Side-chain edits in a minibinder for a Gnk2-homologous domain

The target is the Gnk2-homologous domain of cysteine-rich receptor-like protein kinase 42 from Arabidopsis thaliana.

Target sequence: TVSGLFCGGRSKSSADPNYIPTFVEDMHSLSLKLTTRRFATESLNSTTSIYALIQCHDDLSPSDCQLCYAIARTRIPRCLPSSSARIFLDGCFLRYETYEF

Starting binder sequence: MLSLLELVRKYMSDPRLAEILKGANFEEVDELARRAAEEEARAYGLSPAQKLDTLQMIADIFYYIRARARQ

The two are predicted to dock like this:
Amino acid sequence: TVSGLFCGGRSKSSADPNYIPTFVEDMHSLSLKLTTRRFATESLNSTTSIYALIQCHDDLSPSDCQLCYAIARTRIPRCLPSSSARIFLDGCFLRYETYEF
Amino acid sequence: MLSLLELVRKYMSDPRLAEILKGANFEEVDELARRAAEEEARAYGLSPAQKLDTLQMIADIFYYIRARARQ
């Protein structure tokens, strides 16, 4: 169940034509990392600043963590054009920002 | 199967889609993305896993287009 979706402010970086490819690549990388862990961060493109973090609850199986992430990642783009967002689900937390955190 | 860049080019170059998405609520965007992913899956014979990946990329692109159109 979605516990909350919180959208931050907008920055000039979200208007960057490279923003959506970078966003998608970061999100894909997080999904790959979750095959072996419950916490991951990613920021593949230093020019288009998107720092993403996924944290699953420690007692989720890898497949349950990946499912939770898939739900979170499907919902979080609703915050666009905000360049900062957080989504809290029962089993996981997904966040992106324009700065390293 | 189209790559992320090919999908971006396909949808970002469509002014009719941008106008539709500008006026769409979240549920309508999701449905449009689902229909587009169904078309890609049919056109390229995608597996269920490939279809899910494609849907996620298309949804990201659609929300981005919508956000830009509403600025």
């Amino acid at each position: 169940t979605v516990s909350g979706l919180f959208c931050g402010g907008r920055s000039k970086s979200s208007a960057d034509p490279n923003y959506i490819p970078t966003f998608v690549e970061d999100m894909h990388s997080l999904s790959l990392k979750l095959t072996t862990r419950r916490f991951a961060t990613e920021s593949l493109n230093s020019t288009t600043s998107i720092y993403a973090l996924i944290q699953c609850h420690d007692d989720l199986s890898p497949s349950d963590c990946q499912l939770c992430y898939a739900i979170a990642r499907t919902r979080i783009p609703r915050c666009l054009p905000s360049s900062s967002a957080r989504i809290f689900l029962d089993g996981c937390f997904l966040r992106y920002e324009t700065y390293e955190f | 199967m189209l790559s992320l860049l090919e999908l971006v080019r396909k949808y970002m170059s469509d002014p009719r889609l941008a106008e539709i998405l500008k006026g769409a609520n979240f549920e309508e965007v999701d449905e449009l993305a689902r229909r587009a992913a169904e078309e890609e899956a049919r056109a390229y014979g995608l597996s269920p896993a490939q279809k899910l990946d494609t849907l996620q990329m298309i949804a990201d692109i659609f929300y981005y287009i919508r956000a830009r159109a509403r600025q």

Every structure and binding outcome here is a computed prediction, not a laboratory measurement.

Step 1. Problem: The starting binder has no reliable placement on the target, so its contacts are unknown. What does A67I, in its fourth helix, do? Solution: The edit is expected to hurt. The placement stays uncertain, leaving no contacts to explain why, and the start remains the current lead.

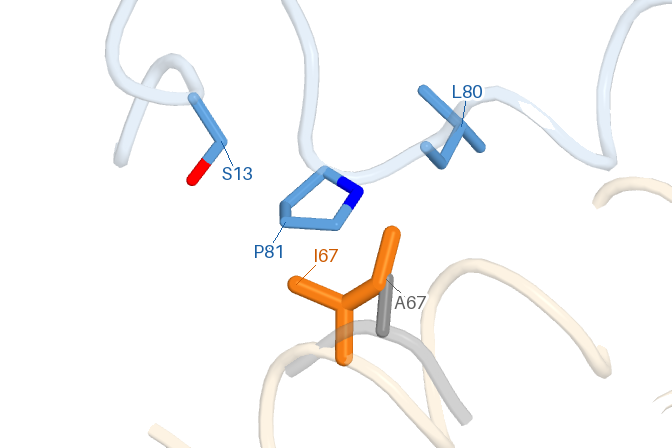
A67I is shown with target S13, L80 and P81, with the old side chain gray, the new one orange and target residues blue. The close-ups each come from a single predicted structure, whose polar contacts are dashed; a bond that most other predictions lack is treated as absent in the text.

Step 2. Problem: What if F26D swaps an aromatic ring for an acid in the binder's third helix? Solution: Predicted binding is reduced. Neither version docks convincingly, so the cause is unclear, and F26 stays.

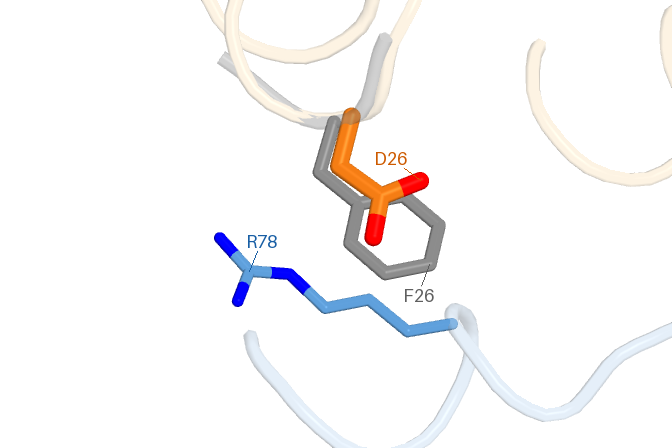
F26D is shown with target R78.

Step 3. Problem: How does L5I/R68M fare, reshaping a side chain in the binder's first helix and removing a positive charge from its fourth? Solution: It brings a large predicted gain and becomes the current lead. The binder now has a defined position, with I5 against target P21 and M68 grazing target S14 and P81. This step alone cannot divide the credit between the edits.

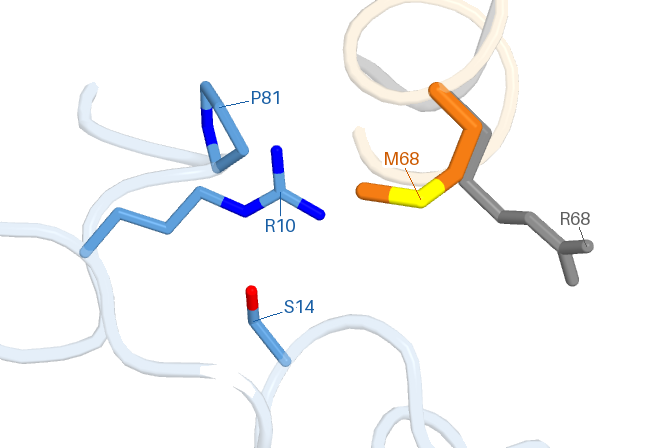
R68M is shown with target R10, S14 and P81.

Step 4. Problem: Binder M57, in the fourth helix, just reaches target V24. What follows from M57T? Solution: The edit is predicted to stabilize the complex and joins the current lead. T57 sits against V24, although binder Q71 stops packing against target R10. The shorter, branched side chain probably fits the valine more snugly.

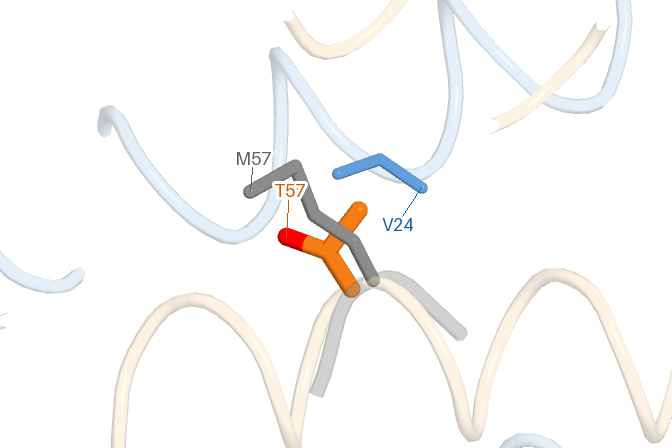
M57T is shown with target V24.

Step 5. Problem: Binder V8, in the first helix, rests on target I20, and binder A67 on target L80 and P81. What does V8W/A67V do? Solution: The result is a far poorer predicted binder, with no dependable placement. Either larger residue could crowd the interface. The loss with A67I also suggests limited room at 67, but neither edit is isolated here.

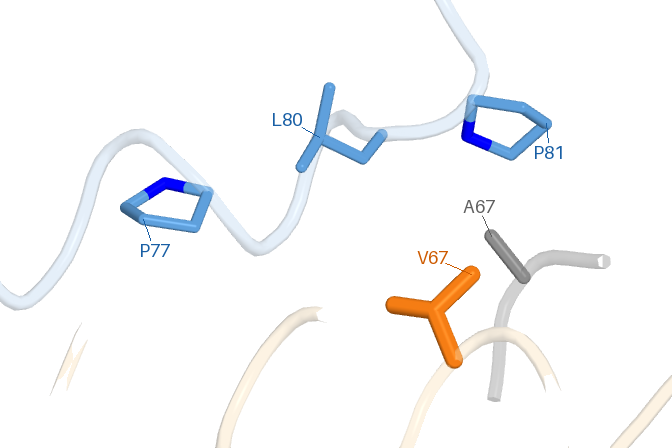
A67V is shown with target P77, L80 and P81.

Step 6. Problem: Binder D53, in the fourth helix, brushes target H28. What happens with D53N? Solution: This is a predicted loss. N53 still brushes H28, and binder D60 adds contact with target I20. Since the shape hardly changes, the missing negative charge may be responsible.

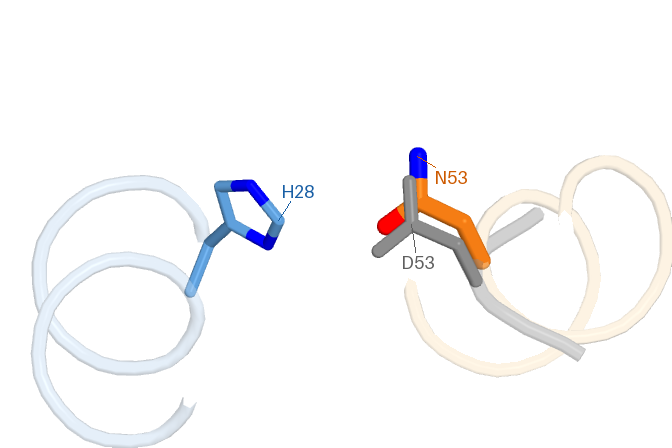
D53N is shown with target H28.

Step 7. Problem: Binder F26 lies against target R78, while D60, in the fourth helix, meets target F23 and V24 and forms a salt bridge with R73. What comes of F26D/D60E? Solution: Predicted binding is essentially unchanged, so the current lead stands. D26 keeps the R78 contact and adds a salt bridge to it. E60 retains its partners and also packs against target M27, R73 and P77. The new charge pair may compensate for the lost ring.

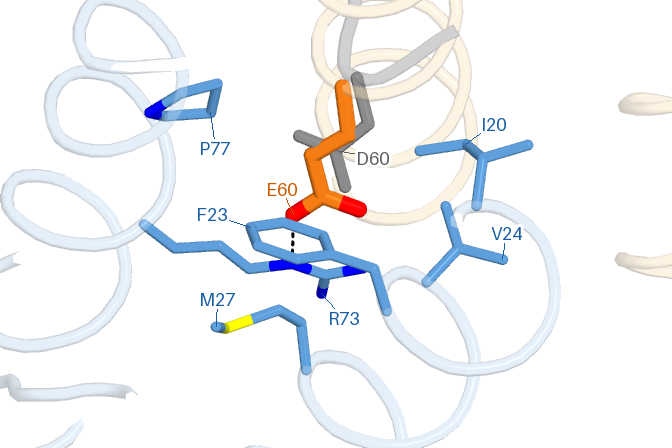
D60E is shown with target I20, F23, V24, M27, R73 and P77.

Step 8. Problem: What if F26Y adds a hydroxyl to the binder ring lying against target R78? Solution: Predicted binding is sharply reduced. Y26 keeps that contact and hydrogen-bonds to the R78 backbone, but binder Q71 loses its hydrogen bond to target R10. Accommodating the hydroxyl may strain the fit elsewhere.

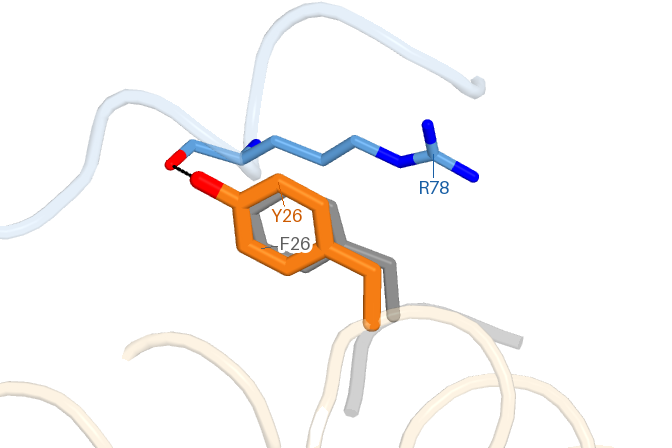
F26Y is shown with target R78.

Step 9. Problem: Binder D53 makes only light contact with target H28. How does D53S fare? Solution: It is expected to hurt badly. S53 has no lasting target contact. Together with D53N, this suggests that both charge and reach matter here.

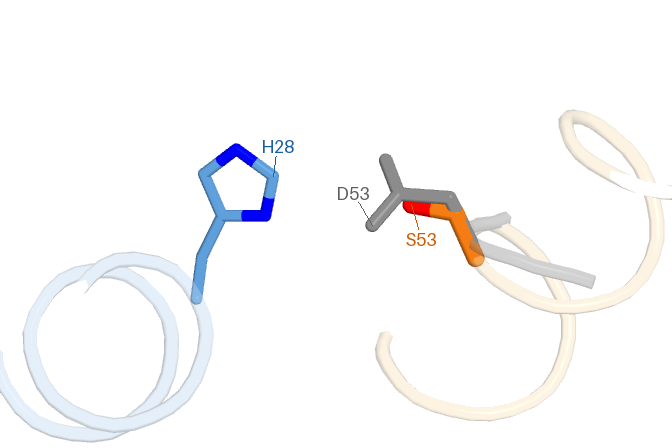
D53S is shown with target H28.

Step 10. Problem: Binder Q56, in the fourth helix, leans on target R73. What does Q56R do? Solution: It is predicted to destabilize the complex severely. The binder no longer has a reliable placement, plausibly because the longer, positive side chain repels or crowds R73.

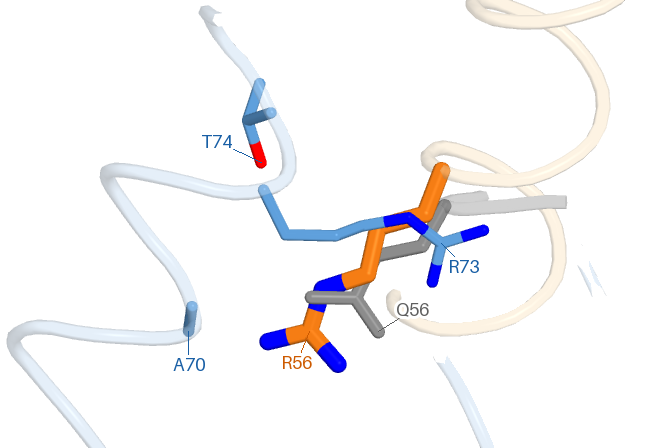
Q56R is shown with target A70, R73 and T74.

Step 11. Problem: Binder D30, in the third helix, forms a salt bridge with target R78, and binder M68 skims target R10, S14, A15 and P81. What about D30Q/M68Y? Solution: The pair gives a large predicted loss. Q30 only grazes target T74, and Y68 only R10. The broken salt bridge, the bulky ring or both could be to blame.

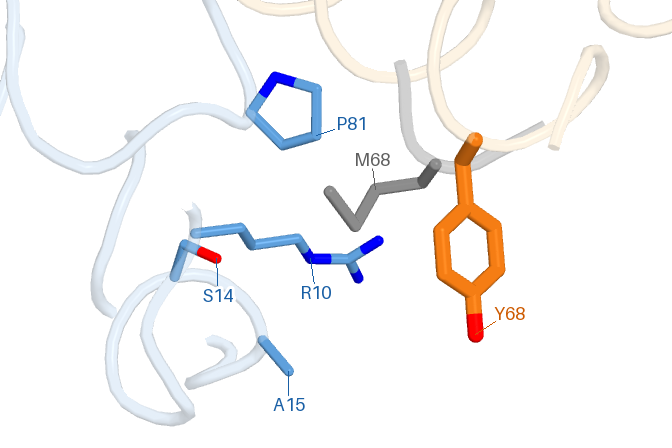
M68Y is shown with target R10, S14, A15 and P81.

Step 12. Problem: What if M68P replaces that same lightly touching binder methionine? Solution: Predicted binding is greatly reduced. P68 holds no steady contact. Binder Y64 gains target P81, but A67 loses target L80 and Q71 loses its hydrogen bond to target R10. Proline probably distorts the end of the helix.

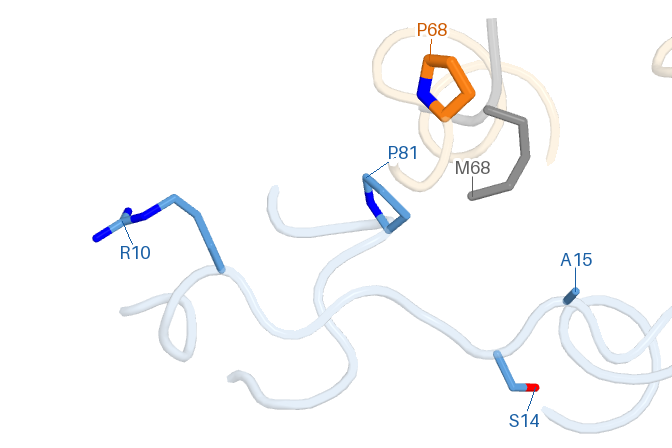
M68P is shown with target R10, S14, A15 and P81.

Step 13. Problem: M68L keeps a nonpolar binder residue beside target R10, S14, A15 and P81. How does it compare? Solution: It makes a much poorer predicted binder. L68 brushes only A15, and binder Q71 loses its hydrogen bond to R10, although binder D60 gains target I20 and Y64 bonds to the backbone of target D16. Methionine's flexible, unbranched chain may suit this spot better than branches or rings.

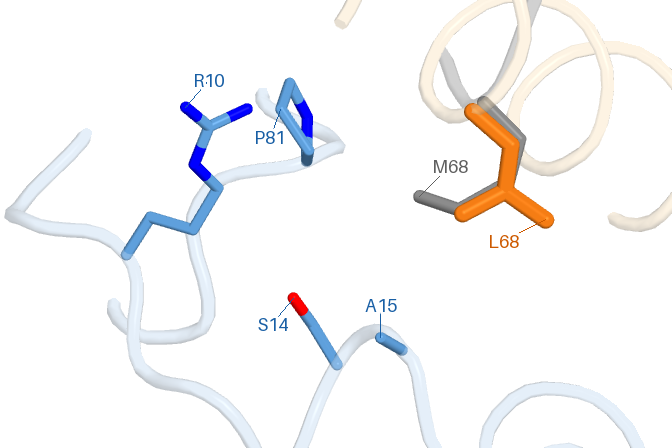
M68L is shown with target R10, S14, A15 and P81.

Step 14. Problem: Binder D60 touches target F23 and V24 and pairs with R73. What does D60E do alone? Solution: Predicted binding stays about level, and D60 is retained. E60 makes the wider contacts of step 7. In both steps, binder D53 gains a salt bridge to R73 and Q56 a hydrogen bond to the backbone of target A70, without net benefit. Either acid seems to serve, which also implies that F26D is roughly neutral in step 7, unlike in the starting design.

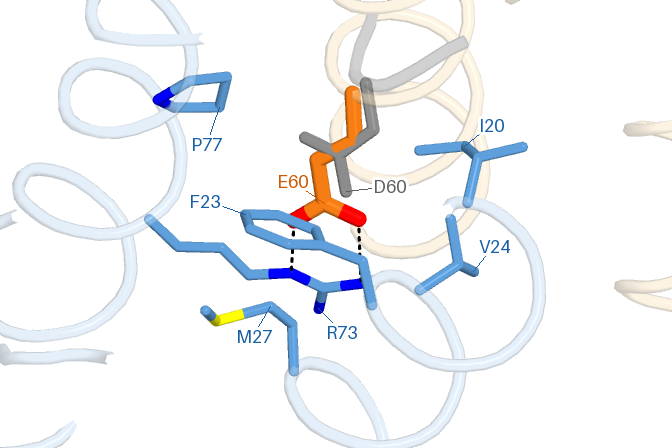
D60E is shown with target I20, F23, V24, M27, R73 and P77.

Step 15. Problem: What happens when F26Q replaces the binder ring at target R78 with a neutral amide? Solution: A large predicted loss follows, and the docking becomes uncertain. Glutamine offers neither phenylalanine's aromatic face nor aspartate's charge, which may be alternative ways to hold the arginine.

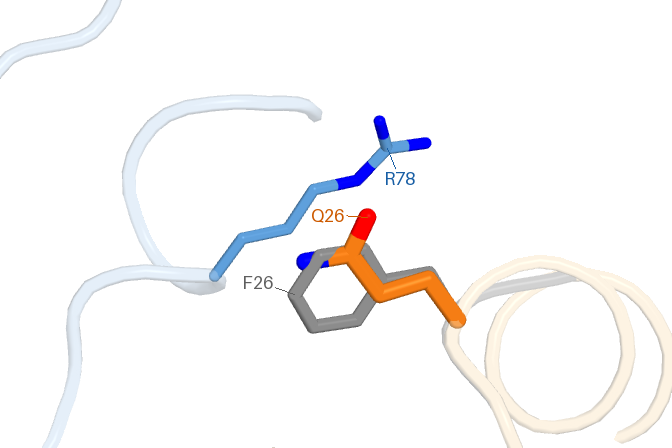
F26Q is shown with target R78.

Step 16. Problem: Binder Y64, in the fourth helix, lies against target Y19 and I20 and hydrogen-bonds to the backbone of target S14. What does Y64T do? Solution: It is expected to hurt greatly. T64 keeps only I20, and the binder shifts. Its D60, I61 and M68 pick up target M27, V24 and I20 respectively, while Q71 loses its hydrogen bond to target R10. Threonine is probably too short to do both of tyrosine's jobs.

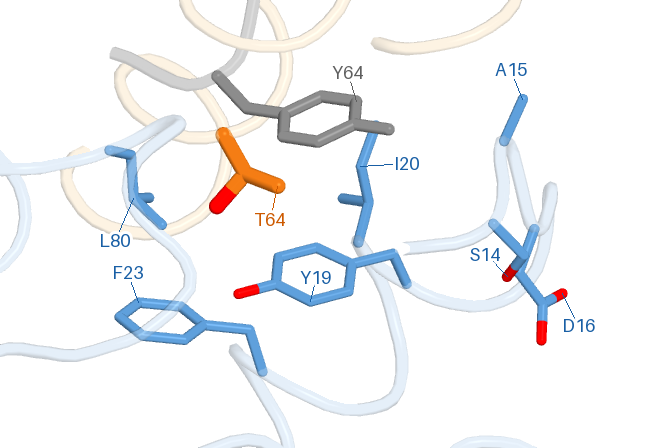
Y64T is shown with target S14, A15, D16, Y19, I20, F23 and L80.

Step 17. Problem: Binder L4, in the first helix, contacts target P21, V24 and E25. How does L4R fare? Solution: Predicted binding is improved, and the edit enters the current lead. R4 lies along target V24, E25 and H28 and forms a salt bridge with E25. Its long stem likely preserves packing while its tip complements the acid.

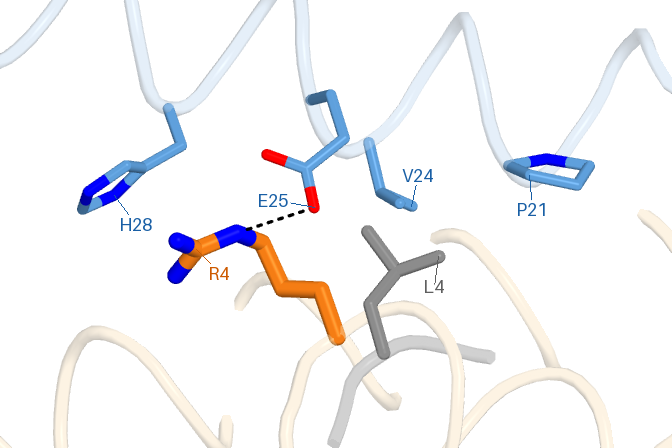
L4R is shown with target P21, V24, E25 and H28.

Step 18. Problem: Binder I5 rests on target P21. What if I5L restores the starting residue? Solution: Predicted binding barely moves, and I5 stays. Leucine covers P21 too, so either shape seems adequate. This points to R68M as the likely source of the gain in step 3.

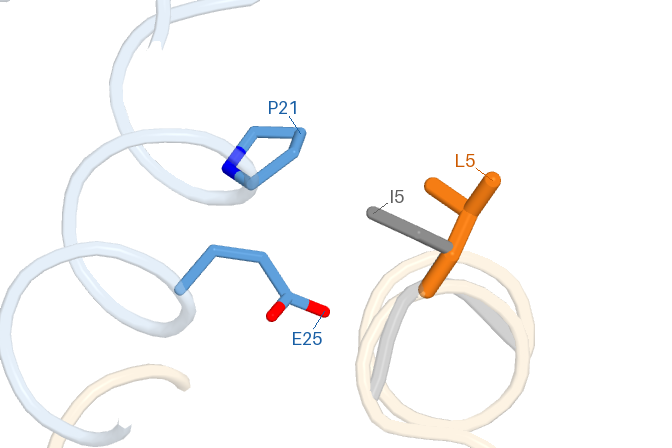
I5L is shown with target P21 and E25.

Step 19. Problem: The binder's own I20, in its second helix, has no persistent target contact. What does I20E do? Solution: Predicted binding is about the same, and the edit is not kept. E20 also makes no steady contact, probably because this position lies outside the interface.

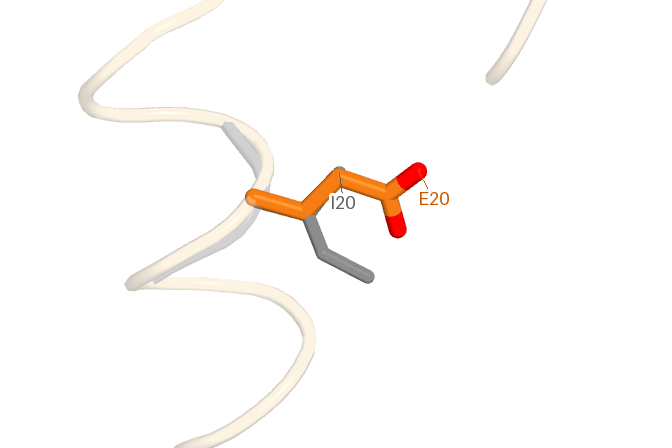
Binder I20E is shown, with no target residue near enough to draw.

The best predicted binder of the series is the current lead from step 17, which carries L4R/L5I/M57T/R68M. It ranks far above the start and has a confidently modelled interface.

Final binder sequence: MLSRIELVRKYMSDPRLAEILKGANFEEVDELARRAAEEEARAYGLSPAQKLDTLQTIADIFYYIRAMARQ

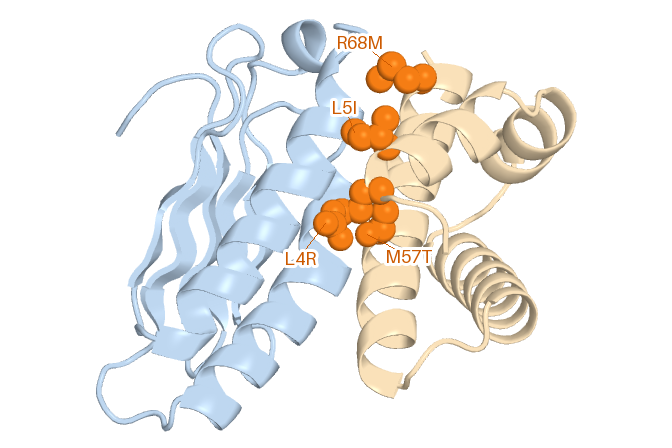
The whole final complex shows the target in pale blue, the binder in pale orange and side chains that differ from the start as orange spheres.

The predictions favor a binder whose fourth helix fits closely against the target's nonpolar surface. That means compact T57 on target V24, tyrosine at 64 spanning target Y19, I20 and the S14 backbone, and flexible M68 by target P81. A small residue probably suits 67, against target L80 and P81. In the first helix, either isoleucine or leucine at 5 covers target P21.

Around this core, they favor complementary charges: binder R4 for target E25, either acid at 60 for target R73, and D53, which hydrogen-bonds to target H28 in the final model. Target R78 is held by binder F26, D30 and Y63, though D30 is never edited alone and Y63 is untested. Aspartate at 26 appears tolerable once the binder docks.

The predictions disfavor arginine at binder position 56, neutral replacements for D53, tyrosine or glutamine at 26, threonine at 64, and leucine, proline or probably arginine at 68.